Nanobody mutations against a VCBS repeat-containing protein

Target, a VCBS repeat-containing protein from the Telluria group: MHFPVIGALRIMDKRGEHLLVLTRNADLSPSRPKSPRIEHIDLVAYYYDRREGGWTTTWTIRDSVDCPGLDAAADFFTAAVSFTDLNGDGRAEVTVPYRLFCGGGIEPSTVKVILRDGATKLAIRGESTVRLPGEEPFGGEHRYDKALLQPANATFKRHLDQIWLKVSVDTRR

Starting nanobody (each chain numbered sequentially): QVQLVESGGGLVQAGGSLRLSCAASGSITDFFYQGWYRQAPGKQRELVAAISSNGKTIYADSVKGRFTLSRDNAKNTVYLQMNSLKPEDTAVYYCNVNGDSNYWGQGTQVTVSS

Co-folded model of the target and the binder:
């Protein structure tokens, strides 16, 4: 079972062939005369290993937004997805940046930059910086998963910082 | 895991004032913004005001100059001071915390009589 596919990326590493499938599904509740519409969006990234005759799910990244009475949005930053071998072990680290939004105006989005290296998961989590014409920027706070601050993960942290810079500014018209 | 408790709503005459409070009953470790939304019957929920963890505030145009949002960092509580209230401010007011996860309060009714 798959939600609508919005991107697919194939890679090869020393462990073989892999497929990253990015999906998004939006559900709307029926409007009622005295109730607001409730928007719900799921983002799911599936990572598959190629096996004999098929694909086996290795891991997923799943997130969602519930948006009672407001407008929802959720997107992967597909152009900023990366595949690296930063620790030299021949297994690709996969970095998946995405955003979630529930609002009606000038609110920041939630932005997450998730790195997977097998069972290991490391993230930057924060809010976009919103730039409006003639206004001072708002938002832009972010934090690191504690493990990213360890010296052994410094190369991972530098990589995630670069991706954060690419995806975290939201210039509004 | 985190529960938001609103208080301070009620009935007030036009031109009057109310102060809403939103206290978190738990640890908010990934908080970026806290604020207030409101929803009148038959209308969409709308942002009223938000305050970032560094103290910067934003306001809906309809409340600028009348409402003031502040945060007590030690108590993890936001306050909305509502002055010069109008009947069109009548709504259920919802506390919201934005962070790694989004949390919503149950709402507090504000009714402004003419």
């Amino acid at each position: 079972m798959h939600f609508p596919v919005i991107g697919a990326l194939r890679i090869m590493d020393k462990r073989g062939e892999h497929l990253l499938v990015l999906t998004r599904n939006a559900d709307l509740s029926p409007s009622r005369p005295k109730s607001p519409r409730i928007e719900h969006i799921d983002l799911v990234a599936y990572y598959y290993d190629r096996r004999e005759g098929g694909w086996t799910t290795t891991w997923t990244i799943r997130d969602s937004v519930d948006c009672p009475g407001l407008d929802a949005a959720a997107d992967f930053f597909t152009a900023a997805v990366s595949f690296t071998d930063l620790n030299g072990d021949g297994r690709a680290e996969v970095t998946v940046p995405y955003r979630l939004f529930c609002g009606g105006g000038i609110e920041p989005s939630t932005v997450k930059v998730i790195l997977r290296d097998g069972a290991t998961k490391l993230a930057i989590r924060g809010e976009s910086t919103v730039r409006l014409p003639g206004e001072e920027p708002f938002g832009g706070e972010h934090r690191y998963d504690k493990a990213l601050l360890q010296p052994a993960n410094a190369t991972f942290k530098r990589h995630l910082d670069q991706i954060w810079l690419k995806v975290s500014v939201d210039t509004r018209r | 895991q985190v529960q938001l408790v609103e208080s301070g709503g009620g009935l007030v005459q036009a031109g009057g004032s109310l102060r809403l409070s939103c206290a978190a009953s738990g640890s908010i470790t990934d908080f970026f913004y806290q604020g207030w939304y409101r929803q009148a019957p038959g209308k969409q929920r709308e942002l009223v005001a938000a305050i970032s963890s560094n103290g910067k505030t934003i306001y809906a145009d309809s409340v600028k100059g009348r409402f003031t949002l502040s945060r007590d960092n030690a108590k993890n509580t936001v306050y909305l001071q509502m002055n010069s209230l109008k009947p069109e401010d009548t709504a259920v007011y919802y506390c919201n915390v934005n962070g790694d996860s989004n949390y919503w309060g149950q709402g507090t009714q504000v009714t402004v009589s003419s």

Nothing was measured at the bench; all structures and effects on binding were computed predictions.

Step 1. The binder mutations Phe31→Met, Phe32→Arg and Asp100→Val were together strongly disfavored by the calculation, and the starting design remained the incumbent. In CDR1, the Phe31 backbone had hydrogen-bonded to target Arg143, while Phe32 lay against target Arg125, Gly126, Glu127 and Arg143. Asp100 in CDR3 had formed salt bridges with target Lys112 and Arg125. The variant could not be placed reliably. Adding a positive charge and removing a negative one near these basic residues may have hurt, but no mutation could be singled out.

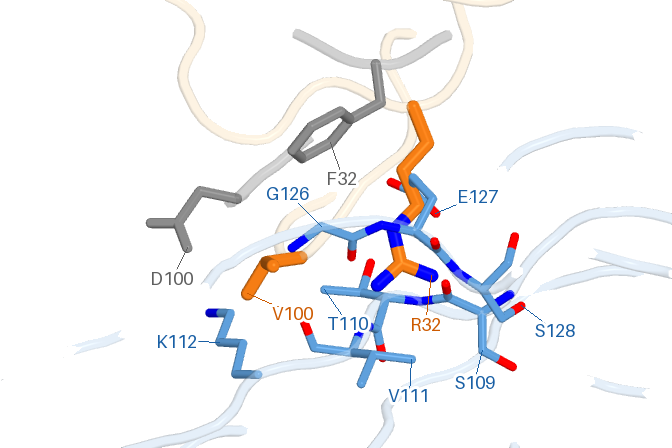
Phe32→Arg and Asp100→Val laid onto the earlier pose near target Lys112, Gly126 and Glu127, with old side chains gray, new ones orange and target residues blue. The close-ups each come from a single predicted structure, whose polar contacts are dashed; only those that persist from model to model count as bonds in the text.

Step 2. Lys56→Thr in CDR2 left predicted binding about the same and was not kept. Threonine still lay against target Phe138 but lacked the lysine's hydrogen bond to the backbone of target Pro137. Binder Asp100 also lost its salt bridges, which suggested that these polar contacts contributed little on balance.

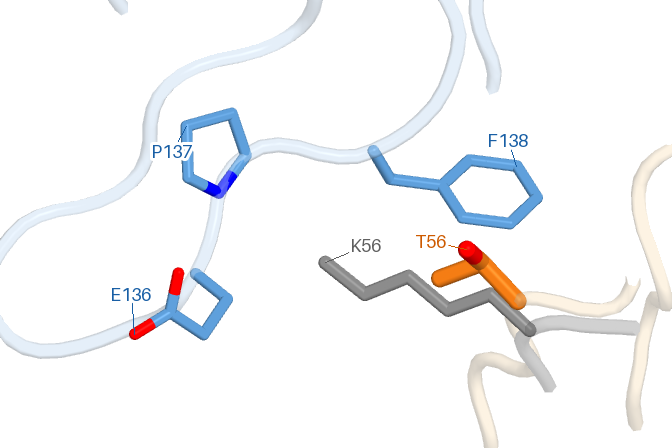
Lys56→Thr beside target Glu136, Pro137 and Phe138.

Step 3. With Phe31→Gln, the modelled interaction hardly changed, and the incumbent stood. Glutamine made no lasting contact, so the backbone hydrogen bond to target Arg143 was lost. Elsewhere, binder Gln44 gained a hydrogen bond to target Asp71, and binder Lys56 to the backbone of target Glu136. The ring at position 31 appeared dispensable.

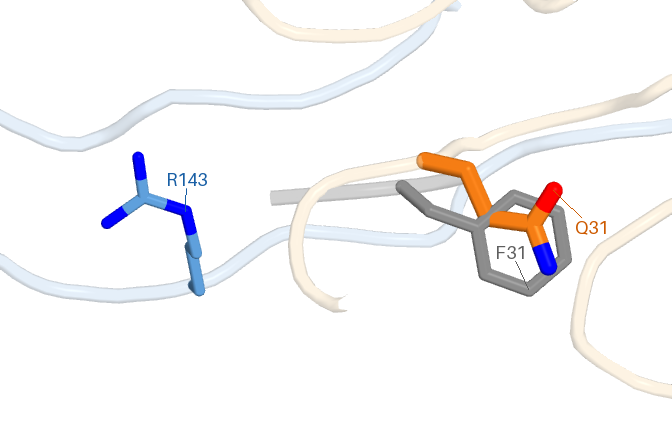
Phe31→Gln near target Arg143.

Step 4. A variant carrying Phe32→Lys, Tyr33→Ile and Asp100→Trp was predicted to bind far more weakly and was dropped. It removed the CDR1 rings that had rested on the target's strands and on its loop residue Pro108, and put a bulky indole in place of the acid facing target Lys112. No dependable binding geometry emerged, so lost packing and crowding remained only possible causes.

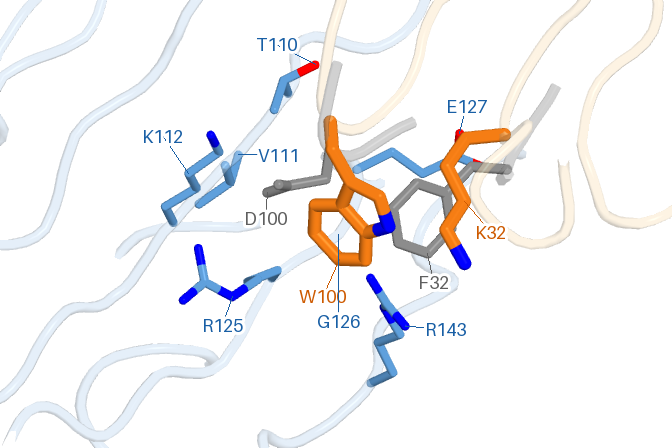
Phe32→Lys and Asp100→Trp with target Lys112, Arg125, Glu127 and Arg143.

Step 5. Asn54→Ser, Asn98→Lys and Asn102→His were expected to enhance affinity greatly, and this variant became the incumbent. Neither CDR3 asparagine had held a steady contact. The longer, positive Lys98 hydrogen-bonded to target Thr110 and paired with target Glu127, while His102 lay against target Cys102 and hydrogen-bonded to its backbone. In CDR2, Ser54 retained a hydrogen bond to target Glu141 and added a backbone one. Binder Ser53 also engaged that glutamate, and framework Gln44 reached target Arg37 and Asp71, although binder Phe32 and Asp100 let go of target Arg125. Putting idle positions to use plausibly helped, but the gain belonged to the set.

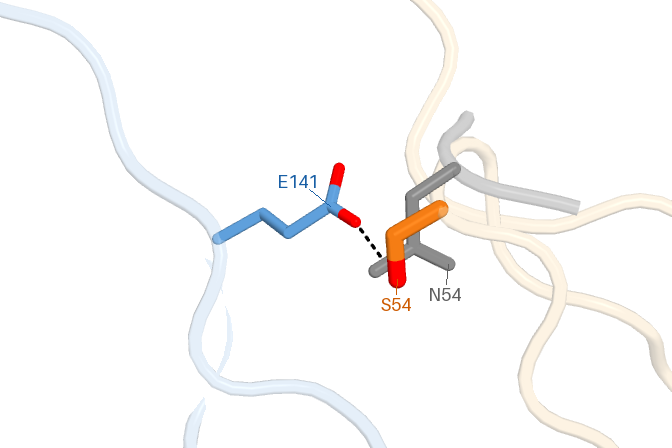
Asn54→Ser next to target Glu141.

Step 6. Asp30→Asn, Ser54→Arg and His102→Tyr were predicted to destabilize the complex severely and were discarded. Asn30 in CDR1 preserved the contacts with target Arg143. Tyr102 preserved those with target Cys102 and also reached target Val65. Arg54 leaned on target Glu141 without the serine's hydrogen bonds. Elsewhere, binder Tyr33 left target Phe138, and binder Lys98 gained a hydrogen bond to the backbone of target Pro108. These modest shifts did not account for so large a decline.

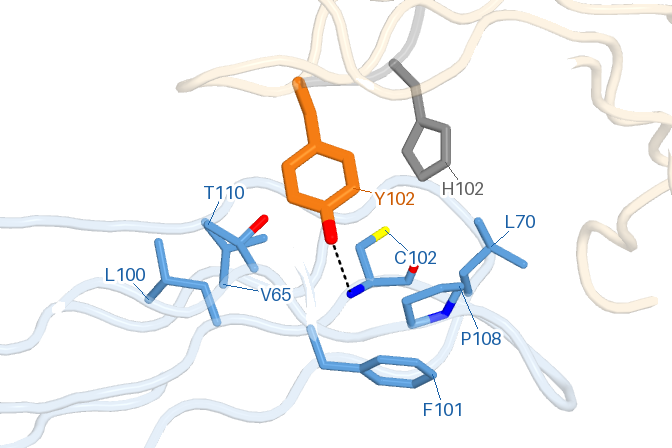
His102→Tyr among target Val65, Leu70, Cys102 and Pro108.

Step 7. The modelled interaction became much weaker with Phe32→Tyr, Ile58→Val and Asp100→Ile, so the incumbent stayed. Phe32 had been nestled against target Gly126, Glu127, Glu141 and Arg143, and Ile58 in CDR2 against target Ile106 and Phe138, whereas Asp100 only grazed target Thr110. The variant's placement was uncertain. An added hydroxyl at 32 or a shorter side chain at 58 might have spoiled the fit, though a cost at 100 could not be excluded.

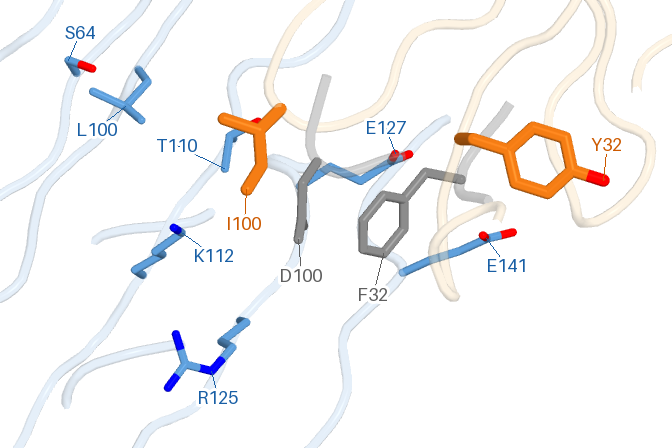
Phe32→Tyr and Asp100→Ile with target Thr110, Lys112, Glu127 and Glu141.

Step 8. The calculation was indifferent to Ser53→Phe in CDR2, which was not adopted. The serine's hydrogen bond to target Glu141 gave way to a glancing touch from the ring. The position seemed to have room for bulk without profiting from it.

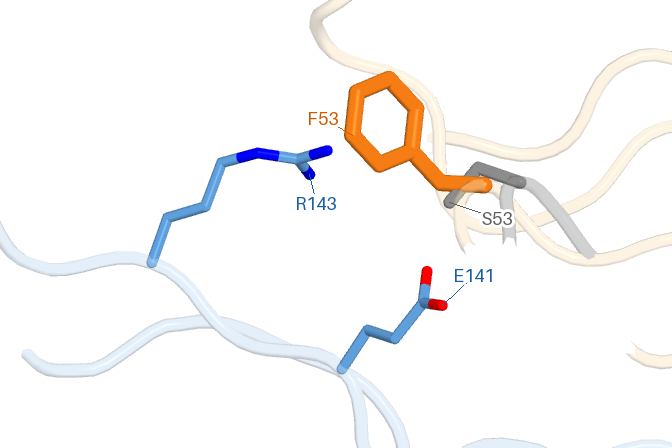
Ser53→Phe near target Glu141 and Arg143.

Step 9. Ser53→Glu had no appreciable effect on expected affinity, and serine was retained. The new carboxylate formed a salt bridge with target Arg143 but sat close to the like charge of target Glu141, the serine's former partner. Attraction and repulsion may have cancelled. Binder Gln44 also lost its packing against target Arg37.

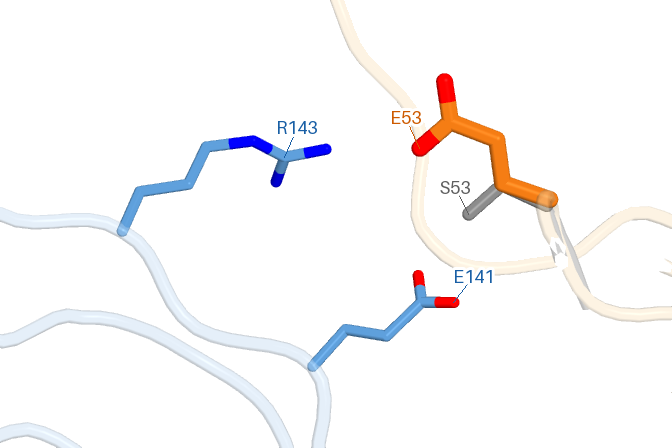
Ser53→Glu with target Glu141 and Arg143.

Step 10. Thr29→Ser, Lys98→Asn and His102→Asn were expected to reduce affinity and were not carried forward. Position 29, previously out of steady contact, merely brushed target Arg143. Asn98 lost the lysine's bonds to target Thr110 and Glu127, and Asn102 lost hold of target Cys102. Contacts shifted elsewhere too, with binder Phe32 regaining target Arg125 and binder Tyr33 leaving target Phe138. The result was consistent with the CDR3 pair having supplied part of the gain in step 5.

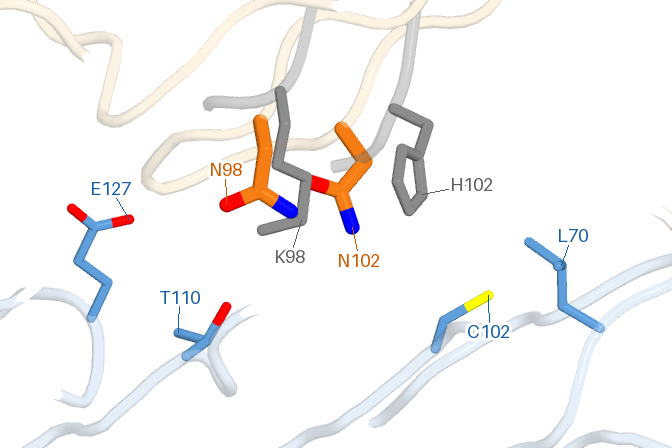
Lys98→Asn and His102→Asn facing target Leu70, Cys102, Thr110 and Glu127.

Step 11. The Tyr33→Arg variant was predicted to bind more tightly and took over as the incumbent. Tyrosine had rested on target Pro108 and Phe138. Arginine kept that packing, extended it to target Glu107 and Glu127, hydrogen-bonded to the Pro108 backbone and formed a salt bridge with Glu127. Its long stem and charged tip apparently suited this mixture of nonpolar and acidic surface. Binder Lys98 lost its own bridge to that glutamate, while framework Leu47 gained a main-chain hydrogen bond with target Gly104 and binder Ser52 bonded to target Glu141.

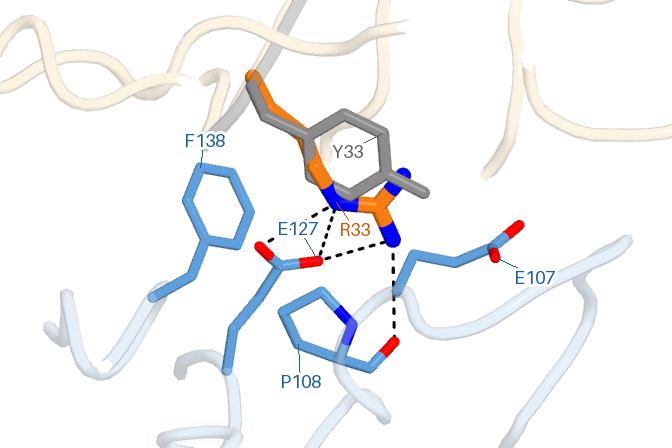
Tyr33→Arg among target Glu107, Pro108, Glu127 and Phe138.

Step 12. Asp30→Gly, Gly99→Asp and Ser101→Val were favored by the calculation, and all entered the incumbent. Asp30 had by then been packing against target Arg143 and forming a salt bridge with it; Gly30 made a backbone hydrogen bond to it instead, while binder Phe31 lost its own. In CDR3, Asp99 only skimmed target Thr110, and Val101, like the serine, had no lasting partner. Binder Asp100 recovered its salt bridge with target Lys112, and binder Lys56 loosened from target Phe138. The direct contacts explained little, so the benefit may have come through loop shape.

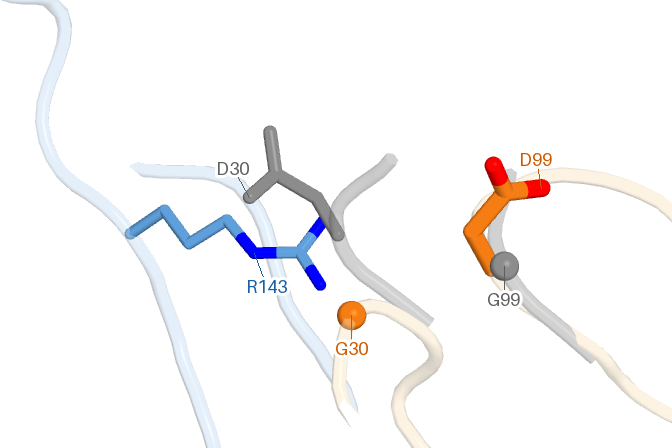
Asp30→Gly and Gly99→Asp with target Arg143, the old binder laid onto the new pose.

Step 13. Ser52→Pro weakened the modelled interaction and was rejected. Serine had sat against target Phe138, whereas proline made no persistent contact. Binder Arg33 also came away from that ring, and binder Ile58 from target Ile106. Proline restricts the backbone and lacks an amide hydrogen, so it may have distorted CDR2 and disturbed the neighboring packing.

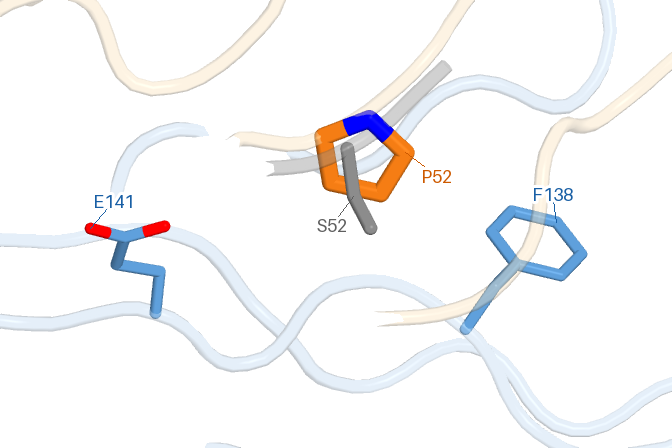
Ser52→Pro beside target Phe138 and Glu141.

Step 14. Predicted binding was essentially unchanged by Ser54→Gly, and the incumbent was kept. Glycine maintained the backbone hydrogen bond to target Glu141 and gave up only the side-chain one. The serine hydroxyl therefore seemed to add little.

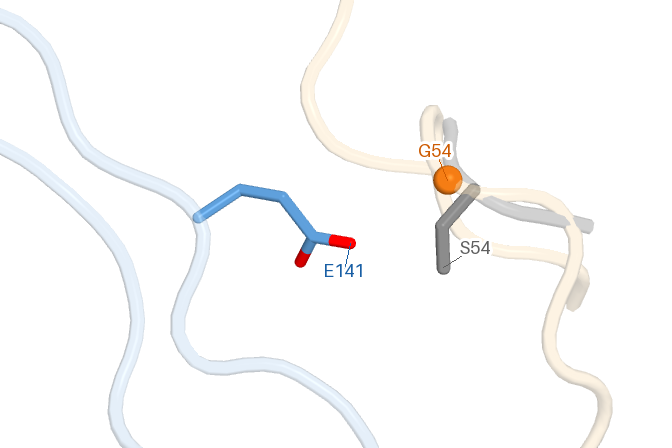
Ser54→Gly next to target Glu141.

Step 15. Gly30→Glu, Ser54→Phe and Lys56→Ile were together neither favored nor disfavored by the calculation, and none was kept. Glu30 held the same backbone hydrogen bond to target Arg143. Phe54 surrendered the bonds to target Glu141 and scarcely reached target Gly139. Ile56 settled against target Glu136 and Phe138, which the lysine had only grazed. The added packing may have offset the lost bonds, or neither may have mattered much.

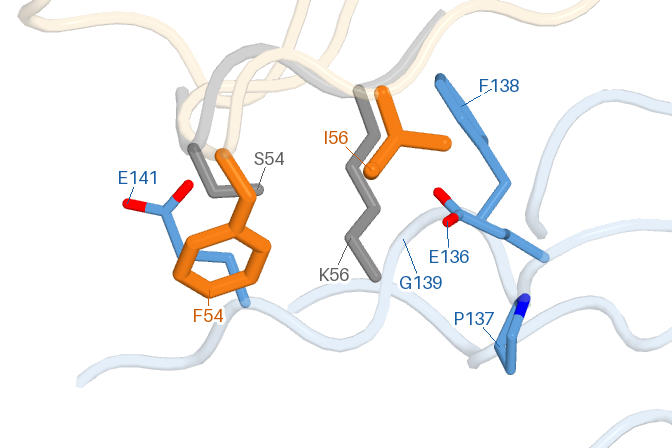
Lys56→Ile and Ser54→Phe along target Glu136, Phe138, Gly139 and Glu141.

Step 16. His102→Asn alone was predicted to destabilize the complex, so histidine stayed. Asparagine made only faint contact with target Cys102, losing both the packing and the hydrogen bond to its backbone. Binder Arg33 slipped off target Glu107, and binder Leu47 lost its bond to target Gly104. New contacts, including a salt bridge from binder Asp99 to target Arg143, did not compensate. This isolated a contribution from histidine, probably because its ring could pack and hydrogen-bond at once.

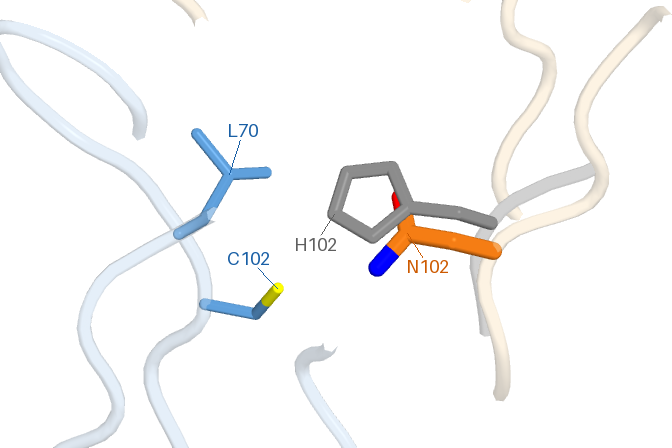
His102→Asn near target Leu70 and Cys102.

The best design overall was the incumbent from step 12, carrying Asp30→Gly, Tyr33→Arg, Asn54→Ser, Asn98→Lys, Gly99→Asp, Ser101→Val and Asn102→His. It was predicted to bind far more tightly than the starting nanobody, with a confidently modelled interface.

Final sequence: QVQLVESGGGLVQAGGSLRLSCAASGSITGFFRQGWYRQAPGKQRELVAAISSSGKTIYADSVKGRFTLSRDNAKNTVYLQMNSLKPEDTAVYYCNVKDDVHYWGQGTQVTVSS

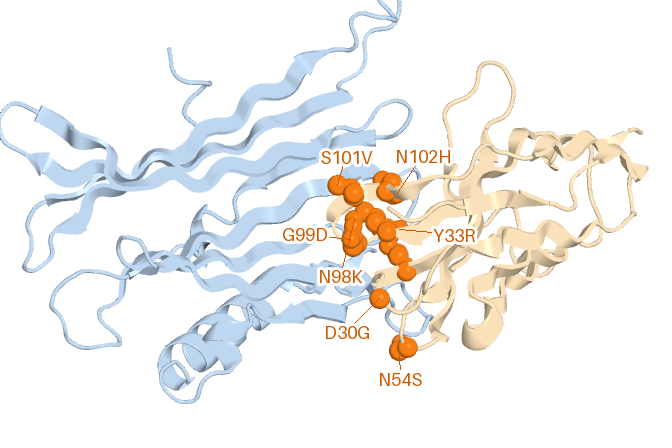
The whole final complex, with the target pale blue, the binder pale orange and side chains that differ from the start as orange spheres.

The predictions favored a binder whose side chains combined packing with polar bonds. The clearest cases, each isolated by a single mutation, were arginine at 33, spanning target Pro108, Glu127 and Phe138, and histidine at 102, against target Cys102. A long, positive lysine at 98, which engaged target Thr110 and Glu127 in the final model, was supported only in combination. Around these, aromatic Phe32 covered the target strands near Gly126 and Arg143, small Ser52 and hydrophobic Ile58 met target Phe138, and acidic Asp100 paired with target Lys112. The framework, never varied, also took part: Tyr37, Gln44, Arg45 and Trp104 gathered around target Leu70, Leu47 bonded to target Gly104, and Lys64 paired with target Glu135.

The calculation tolerated several substitutions at binder positions 30, 31, 53, 54 and 56, where trading a hydrogen bond or salt bridge often made little difference. It disfavored proline at 52, asparagine at 102, and the combination of Asn30, Arg54 and Tyr102. Every variant that replaced both Phe32 and Asp100 was predicted to bind far more weakly, and since neither was changed without the other, the predictions favored keeping both.